# Substitutions in a minibinder against a halobacterial dehydrogenase

The binder covers a patch of strands, loops and helix on a dehydrogenase from Halobacteria, where exposed nonpolar side chains lie among acidic ones. It is an 89-residue minibinder that meets this surface with two helices.

Target sequence: MTAIARLEIIPVREEHMSDHIAAALDELDQFEISYELTPMDTVIQADDVSEIFAATQAAHEALDEDRIITSLEIDHQPDREQHTADRVAAVEHELGRSAQG

Starting binder: GMSKEEAEKEFEDLYKIALIRFEHRKEAVKRELKYKSKEGKLKKPFNEKEFEKEFKAAKKMWIYRKVRKIAEHDGAPEVIEILEKVMAQ

Here is the predicted structure of the unmutated complex.
């Protein structure tokens, strides 16, 4: 997991159309992310930060609203995930470890 | 800038909008959690009492955050001043 985000989408209009909000939340299921729905916002975790951006765009565009304020805060550590992948590649000498078994 | 009367009216309007939006989020999240519970995709079955408690506890902060965010984007510091007096305790 290389990225954690908080997503808040604020439709500004006065209308009572909760179906639009539900549709925006449903869009999150189309992406390679995990998310938690809190009262305040949606917490998203992903191995690939591009999935967070794509999910945000889809959720935002699912709202048919005249005015929307969308806030996305991402804590992204790409070097940490690259370091993890490098360590896994280095440990591919596990063939030698399997032989020791 | 805004007169005191204008700022109070705008605050009341934003507060009303925030109340509506809070209920929209609550219903949307409730619907999604109930669906996932029926599908066996939650670690615990959906618990309506705990859900209602969590959202009720969050309501004041939710409204504060929404009104503040909209007032900031509208460049209305007079509305933010009223918000801080009324809600930030």
């Amino acid at each position: 997991m290389t990225a954690i985000a908080r997503l808040e989408i604020i439709p500004v209009r006065e209308e009572h159309m909760s179906d639009h909000i539900a549709a925006a939340l449903d869009e999150l299921d189309q992406f390679e992310i995990s998310y938690e729905l809190t009262p305040m916002d949606t917490v998203i975790q992903a191995d690939d930060v591009s999935e967070i951006f794509a999910a945000t765009q889809a959720a935002h565009e699912a709202l048919d609203e005249d005015r929307i304020i969308t806030s996305l805060e991402i804590d992204h550590q790409p070097d940490r995930e690259q370091h993890t992948a490098d360590r896994v590649a280095a440990v591919e000498h596990e063939l030698g470890r399997s032989a020791q078994g | 800038g805004m007169s005191k009367e204008e700022a109070e009216k705008e605050f009341e309007d934003l507060y009303k909008i925030a109340l509506i939006r809070f209920e929209h989020r609550k219903e949307a999240v409730k619907r999604e959690l109930k669906y996932k519970s029926k599908e066996g995709k939650l670690k615990k079955p959906f618990n309506e009492k705990e859900f209602e408690k969590e959202f009720k506890a969050a309501k004041k902060m939710w409204i504060y955050r929404k009104v503040r965010k909209i007032a900031e984007h509208d460049g209305a510091p007079e509305v933010i001043e009223i918000l801080e007096k009324v809600m930030a305790q």

All structures are computed, and each reported effect comes from a model's assessment of the interface, not from measurement. Each mutant is built on the template, the best design so far, and compared with it. Residues are the binder's unless assigned to the target.

## 1. Phe55Leu

If Phe55Leu is made, binding is predicted to be far poorer. Phe55, in helix 2, rests against target Pro39, while the mutant cannot be placed reliably on the target. Aromatic rings stack well on proline, and leucine may be unable to reproduce that fit.

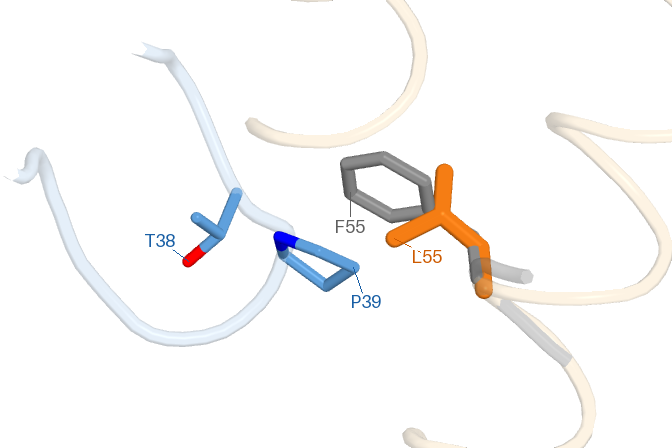
Phe55Leu overlaid on the template's pose, with the old side chain gray, the new one orange, and target Thr38 and Pro39 blue. In every panel, a dashed line is a polar contact in that particular model; the text goes by what most predictions agree on, which may be fewer bonds.

## 2. Phe55Ile

Phe55Ile registers as a large predicted regression from the template. Again the ring that meets target Pro39 is removed, and no dependable pose emerges. Both aliphatic replacements suggest that hydrophobicity alone is insufficient here, and Phe55 stays.

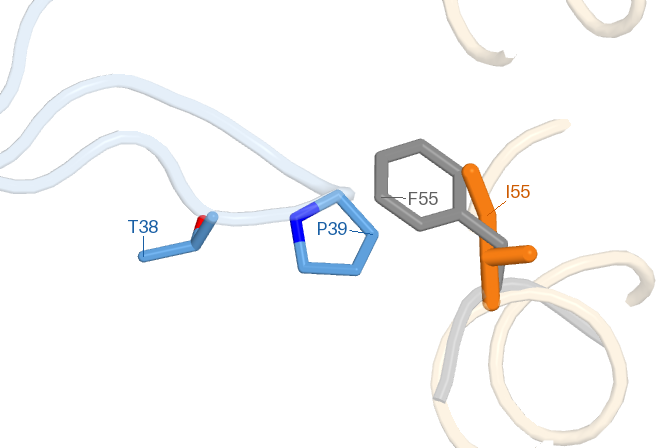
Phe55Ile overlaid on the template's pose, beside target Thr38 and Pro39.

## 3. Glu54Ile

The Glu54Ile mutant comes out worse in predicted binding. Glu54, in helix 2, also lies against target Pro39. With isoleucine the binder's placement is uncertain, so contacts cannot explain the decline.

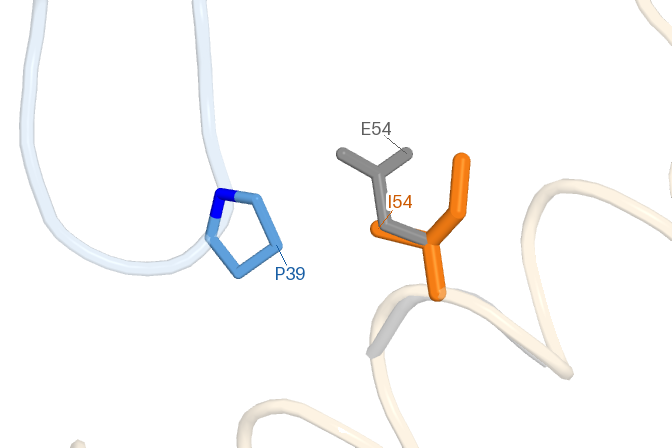
Glu54Ile overlaid on the template's pose, beside target Pro39.

## 4. Arg65Gln

Assessed for binding, Arg65Gln is predicted to hold about as strongly as the template. This helix 2 position loses its salt bridge to target Glu8 but still touches target Met40. New hydrogen bonds, from Glu32 to target Tyr35 and from Lys66 to the target Met40 backbone, may compensate. The template keeps arginine.

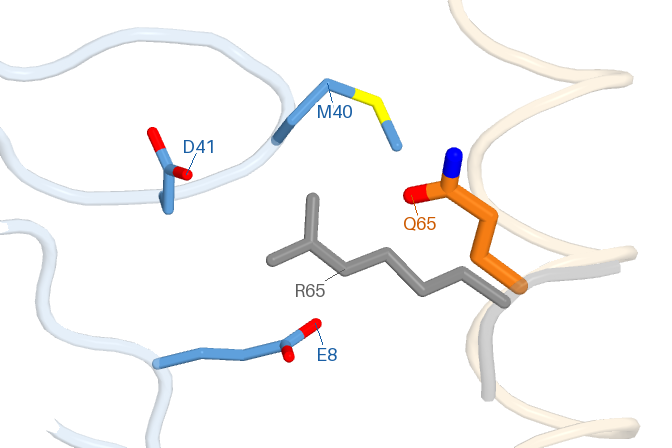
Arg65Gln with target Glu8, Met40 and Asp41.

## 5. Glu54Phe

By the model's reckoning, Glu54Phe is a weaker binder than the template. The ring only grazes target Pro39, which glutamate packs against. With both isoleucine and phenylalanine falling short, the position may prefer a flexible, polar side chain.

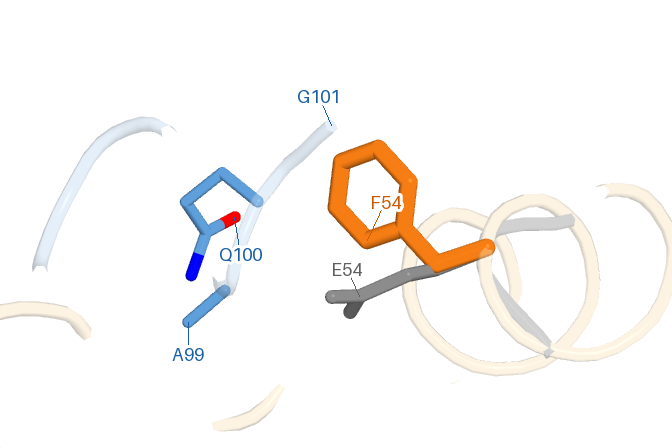
Glu54Phe with target Ala99, Gln100 and Gly101, the template overlaid on the mutant's pose.

## 6. Asp74Trp

Relative to the template, Asp74Trp is expected to bind worse. Asp74, in helix 2, forms a salt bridge with target Arg67, which a neutral indole cannot replace. That is a plausible cause, though the mutant's pose is too uncertain to interpret.

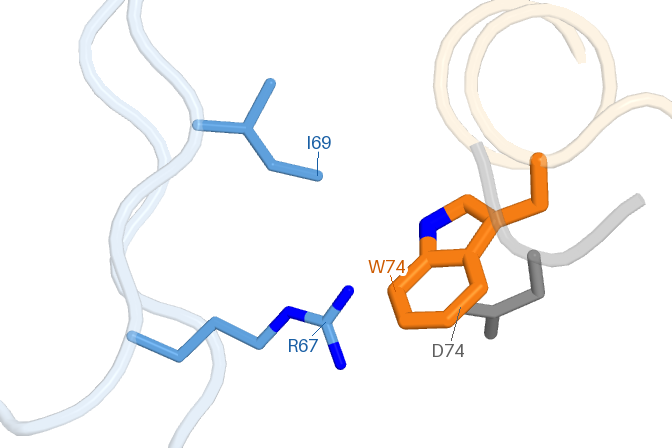
Asp74Trp with target Arg67 and Ile69.

## 7. Trp62Phe

If Trp62Phe is made, binding is predicted to be better. In helix 2, phenylalanine keeps tryptophan's contact with target Met40 but gives up its hydrogen bond to the target Pro39 backbone. Lys66 gains a hydrogen bond to the target Met40 backbone, while Arg21 loses a salt bridge to target Glu65. The smaller ring may let the helix settle more comfortably against this loop. This mutant becomes the template.

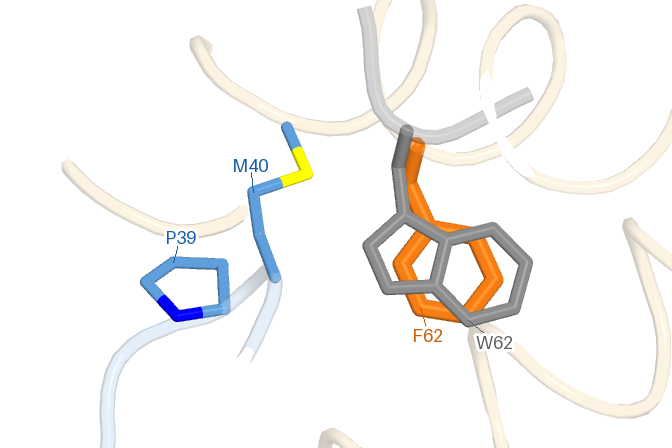
Trp62Phe with target Pro39 and Met40.

## 8. Glu32Phe and Lys36Val

Glu32Phe with Lys36Val marks a large computed regression from the template. In helix 1, Phe32 removes a negative charge near target Asp26 and Asp29, keeps contact with target Leu25 and Leu37, and adds target Tyr35. Val36, however, loses lysine's salt bridge to target Asp29 and hydrogen bond to target Tyr35, and Ala28 leaves target Ala22. The lost polar contacts may outweigh the added packing, but neither substitution is tested alone.

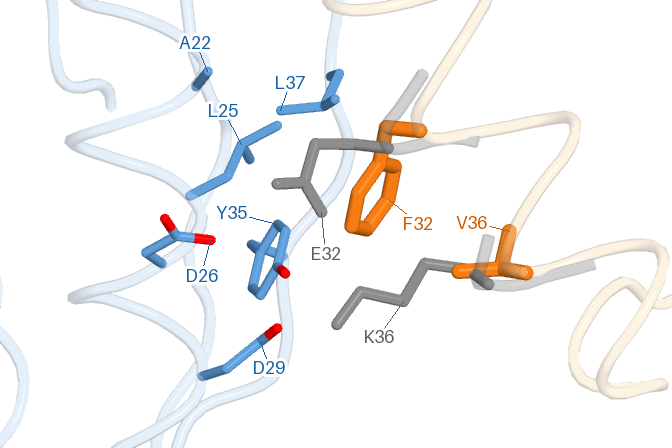
Glu32Phe and Lys36Val with target Leu25, Asp26, Asp29, Tyr35 and Leu37.

## 9. Arg21Gln and His24Asp

The mutant carrying Arg21Gln and His24Asp comes out better in predicted binding. In helix 1, His24 only brushes target Ser18 and Ile21, whereas Asp24 nestles against target His16, Met17 and Ser18, hydrogen bonding to that histidine and the methionine's backbone. Gln21 retains a hydrogen bond to the target Pro11 backbone but loses arginine's packing there. Both substitutions enter the template.

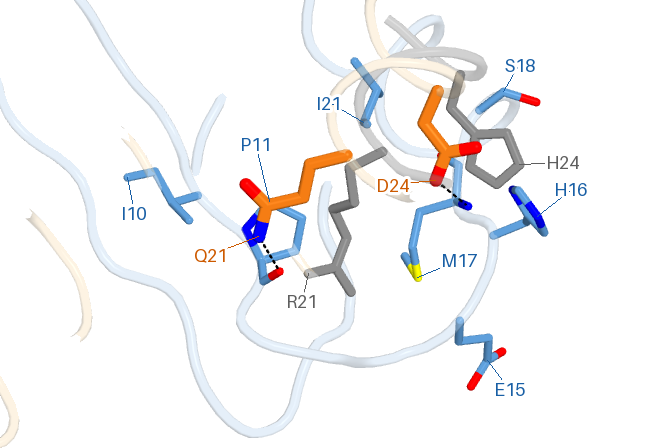
Arg21Gln and His24Asp with target Pro11, His16, Met17 and Ser18.

## 10. Gln21Arg

Assessed for binding, Gln21Arg is predicted to hold more strongly than the template. The restored arginine hydrogen bonds to the target backbone at Arg13 and Glu15 as well as Pro11, and lies against target Pro11 and Met17. Its several donors appear well suited to this loop's carbonyls. Ile17 also gains contact with target Val12, and Ile70 with target Ile69.

This mutant becomes the template. It differs from mutant 7 only by His24Asp, which isolates the aspartate as beneficial.

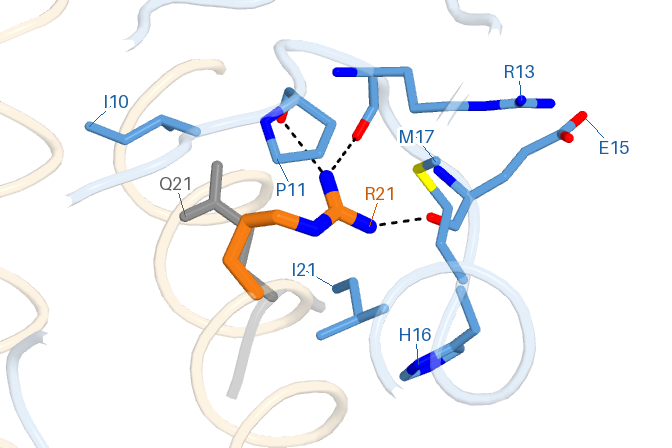
Gln21Arg with target Pro11, Arg13, Glu15 and Met17.

## 11. Leu33Arg

By the model's reckoning, Leu33Arg is a weaker binder than the template. Leu33, in helix 1, has no stable target partner, and arginine adds a hydrogen bond to the target Leu37 backbone. Asp24 gains one to the target Ser18 backbone. However, Lys36 loses its salt bridge to target Asp29 and Ile70 leaves target Ile10, perhaps costing more than the new bonds return.

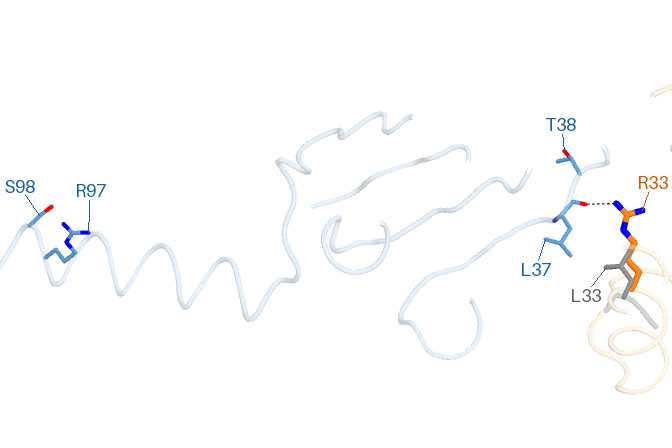
Leu33Arg with target Leu37, Thr38, Arg97 and Ser98.

## 12. Ile20Asn and Phe62Ile

Relative to the template, Ile20Asn with Phe62Ile is expected to bind about the same. In helix 1, Asn20 trades packing against target Glu14 for hydrogen bonds to that residue's backbone and to target His16. Ile62 touches target Pro39 as well as Met40. Arg65 regains a salt bridge to target Glu8, but Lys66 and Ile70 lose contacts. These effects may cancel, and neither substitution is kept.

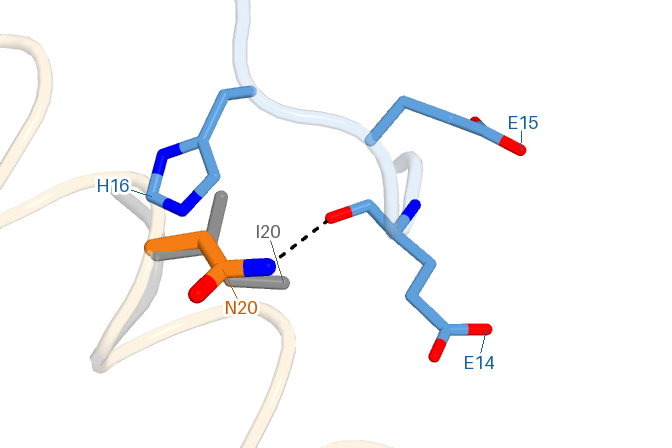
Ile20Asn with target Glu14, Glu15 and His16.

## 13. Arg25Glu

If Arg25Glu is made, binding is predicted to be poorer. From helix 1, Arg25 hydrogen bonds to target Thr42 and to the target backbone at Thr38, Pro39 and Asp41. Glutamate makes only glancing contact, probably because it cannot donate those bonds and brings a like charge toward target Asp41.

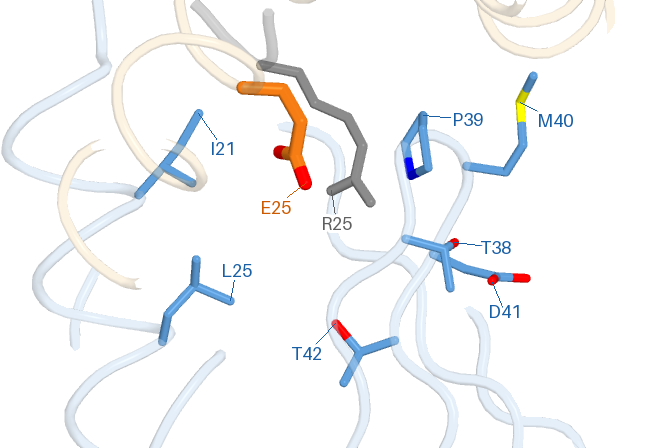
Arg25Glu with target Thr38, Pro39, Asp41 and Thr42.

## 14. Lys41Glu

Lys41Glu registers essentially no predicted change from the template. Neither side chain at this loop position engages the target consistently, which may explain why charge reversal is tolerated. Lysine stays.

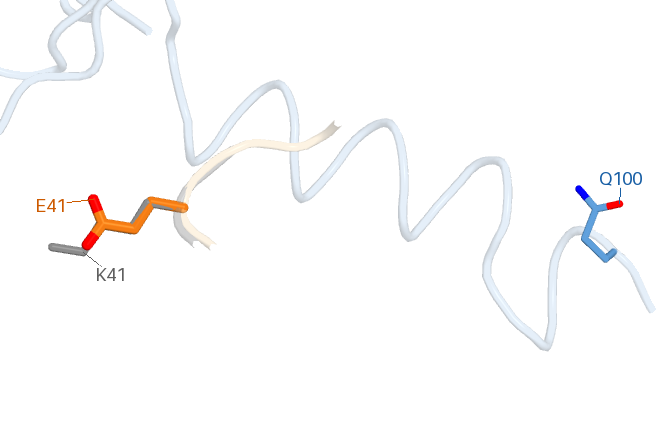
Lys41Glu with target Gln100.

## 15. Lys16Asn and Gly40Leu

The mutant carrying Lys16Asn and Gly40Leu comes out far worse in predicted binding. In helix 1, Asn16 loses lysine's contact with target Glu14, and neighboring Ile17 lifts away from target Val12, Arg13 and Glu14. Loop position 40 has no persistent target contact either way, although replacing a flexible glycine could strain the binder. The two effects cannot be separated.

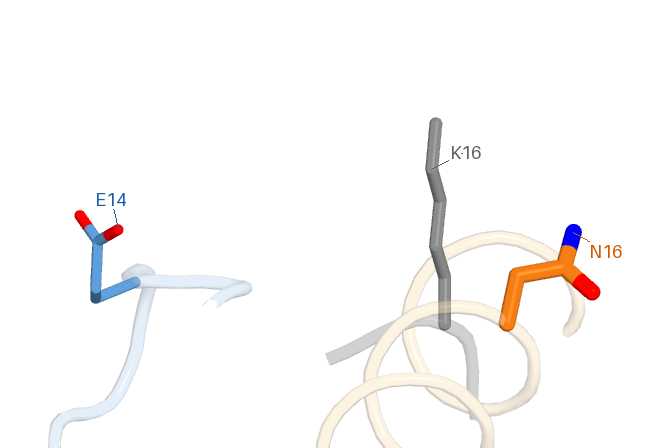
Lys16Asn with target Glu14.

## 16. Ile17His and Glu32Gly

Assessed together, Ile17His and Glu32Gly give a mutant predicted to bind less strongly than the template. His17 adds hydrogen bonds to the target backbone at Pro11 and Arg13 but loses target Glu14. Gly32 gives up contact with target Leu37, and Ile70 leaves target Ile10 and Ile69. Reduced packing, or glycine's tendency to loosen a helix, may be responsible, but neither substitution is isolated.

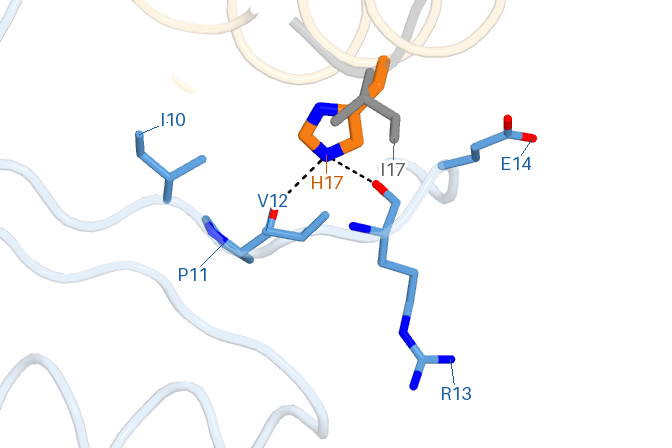
Ile17His with target Pro11, Val12, Arg13 and Glu14.

## 17. Arg65His

By the model's reckoning, Arg65His is about as good a binder as the template. Arginine's salt bridge, now to target Asp41, gives way to a hydrogen bond with target Glu8, while contact with target Met40 persists. As with glutamine, the positive charge seems dispensable. The template is unchanged.

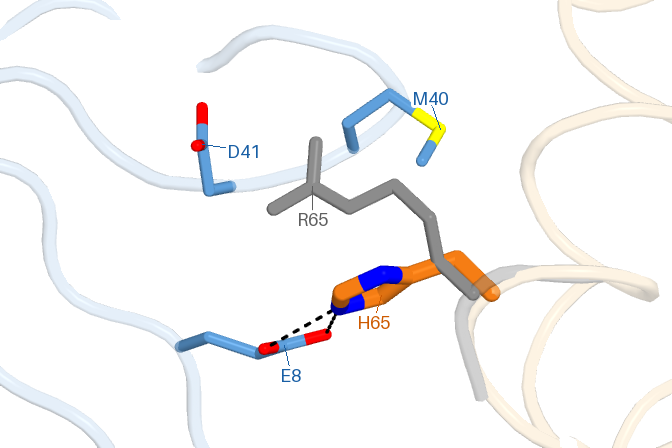
Arg65His with target Glu8, Met40 and Asp41.

## The best design and what the target wants

Mutant 10 is the overall best. It carries His24Asp and Trp62Phe, has a confidently modelled interface, and is predicted to bind far better than the starting design.

Final binder: GMSKEEAEKEFEDLYKIALIRFEDRKEAVKRELKYKSKEGKLKKPFNEKEFEKEFKAAKKMFIYRKVRKIAEHDGAPEVIEILEKVMAQ

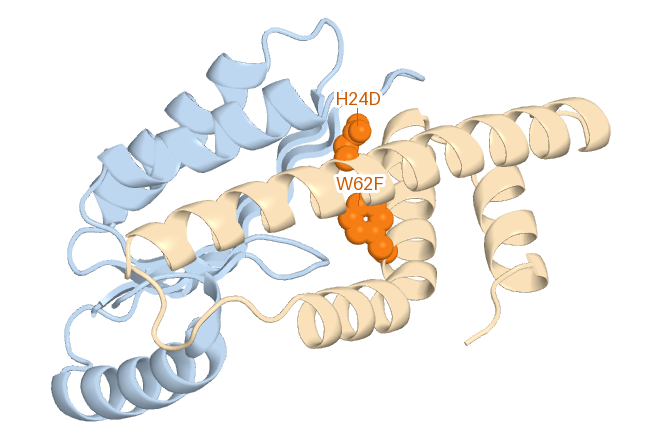
The final complex, with the target pale blue, the binder pale orange, and the side chains of Asp24 and Phe62 as orange spheres.

On helix 1, the predictions favor side chains that hydrogen bond to the target's loop backbones: arginines at 21 and 25, and a short aspartate at 24. Evidence from mutants with several altered contacts also supports keeping Lys16 and Ile17 near target Glu14, and Lys36 opposite target Asp29.

On helix 2, they favor aromatic Phe55 and polar Glu54 at target Pro39, phenylalanine over tryptophan at 62 against target Met40, and acidic Asp74 facing target Arg67. Position 65 tolerates glutamine or histidine, and loop position 41 accepts either charge.

The predictions argue against aliphatic replacements at 55, hydrophobic ones at 54 or 74, an acid at 25 and arginine at 33. Added hydrogen bonds do not reliably help when existing packing or salt bridges are lost in exchange.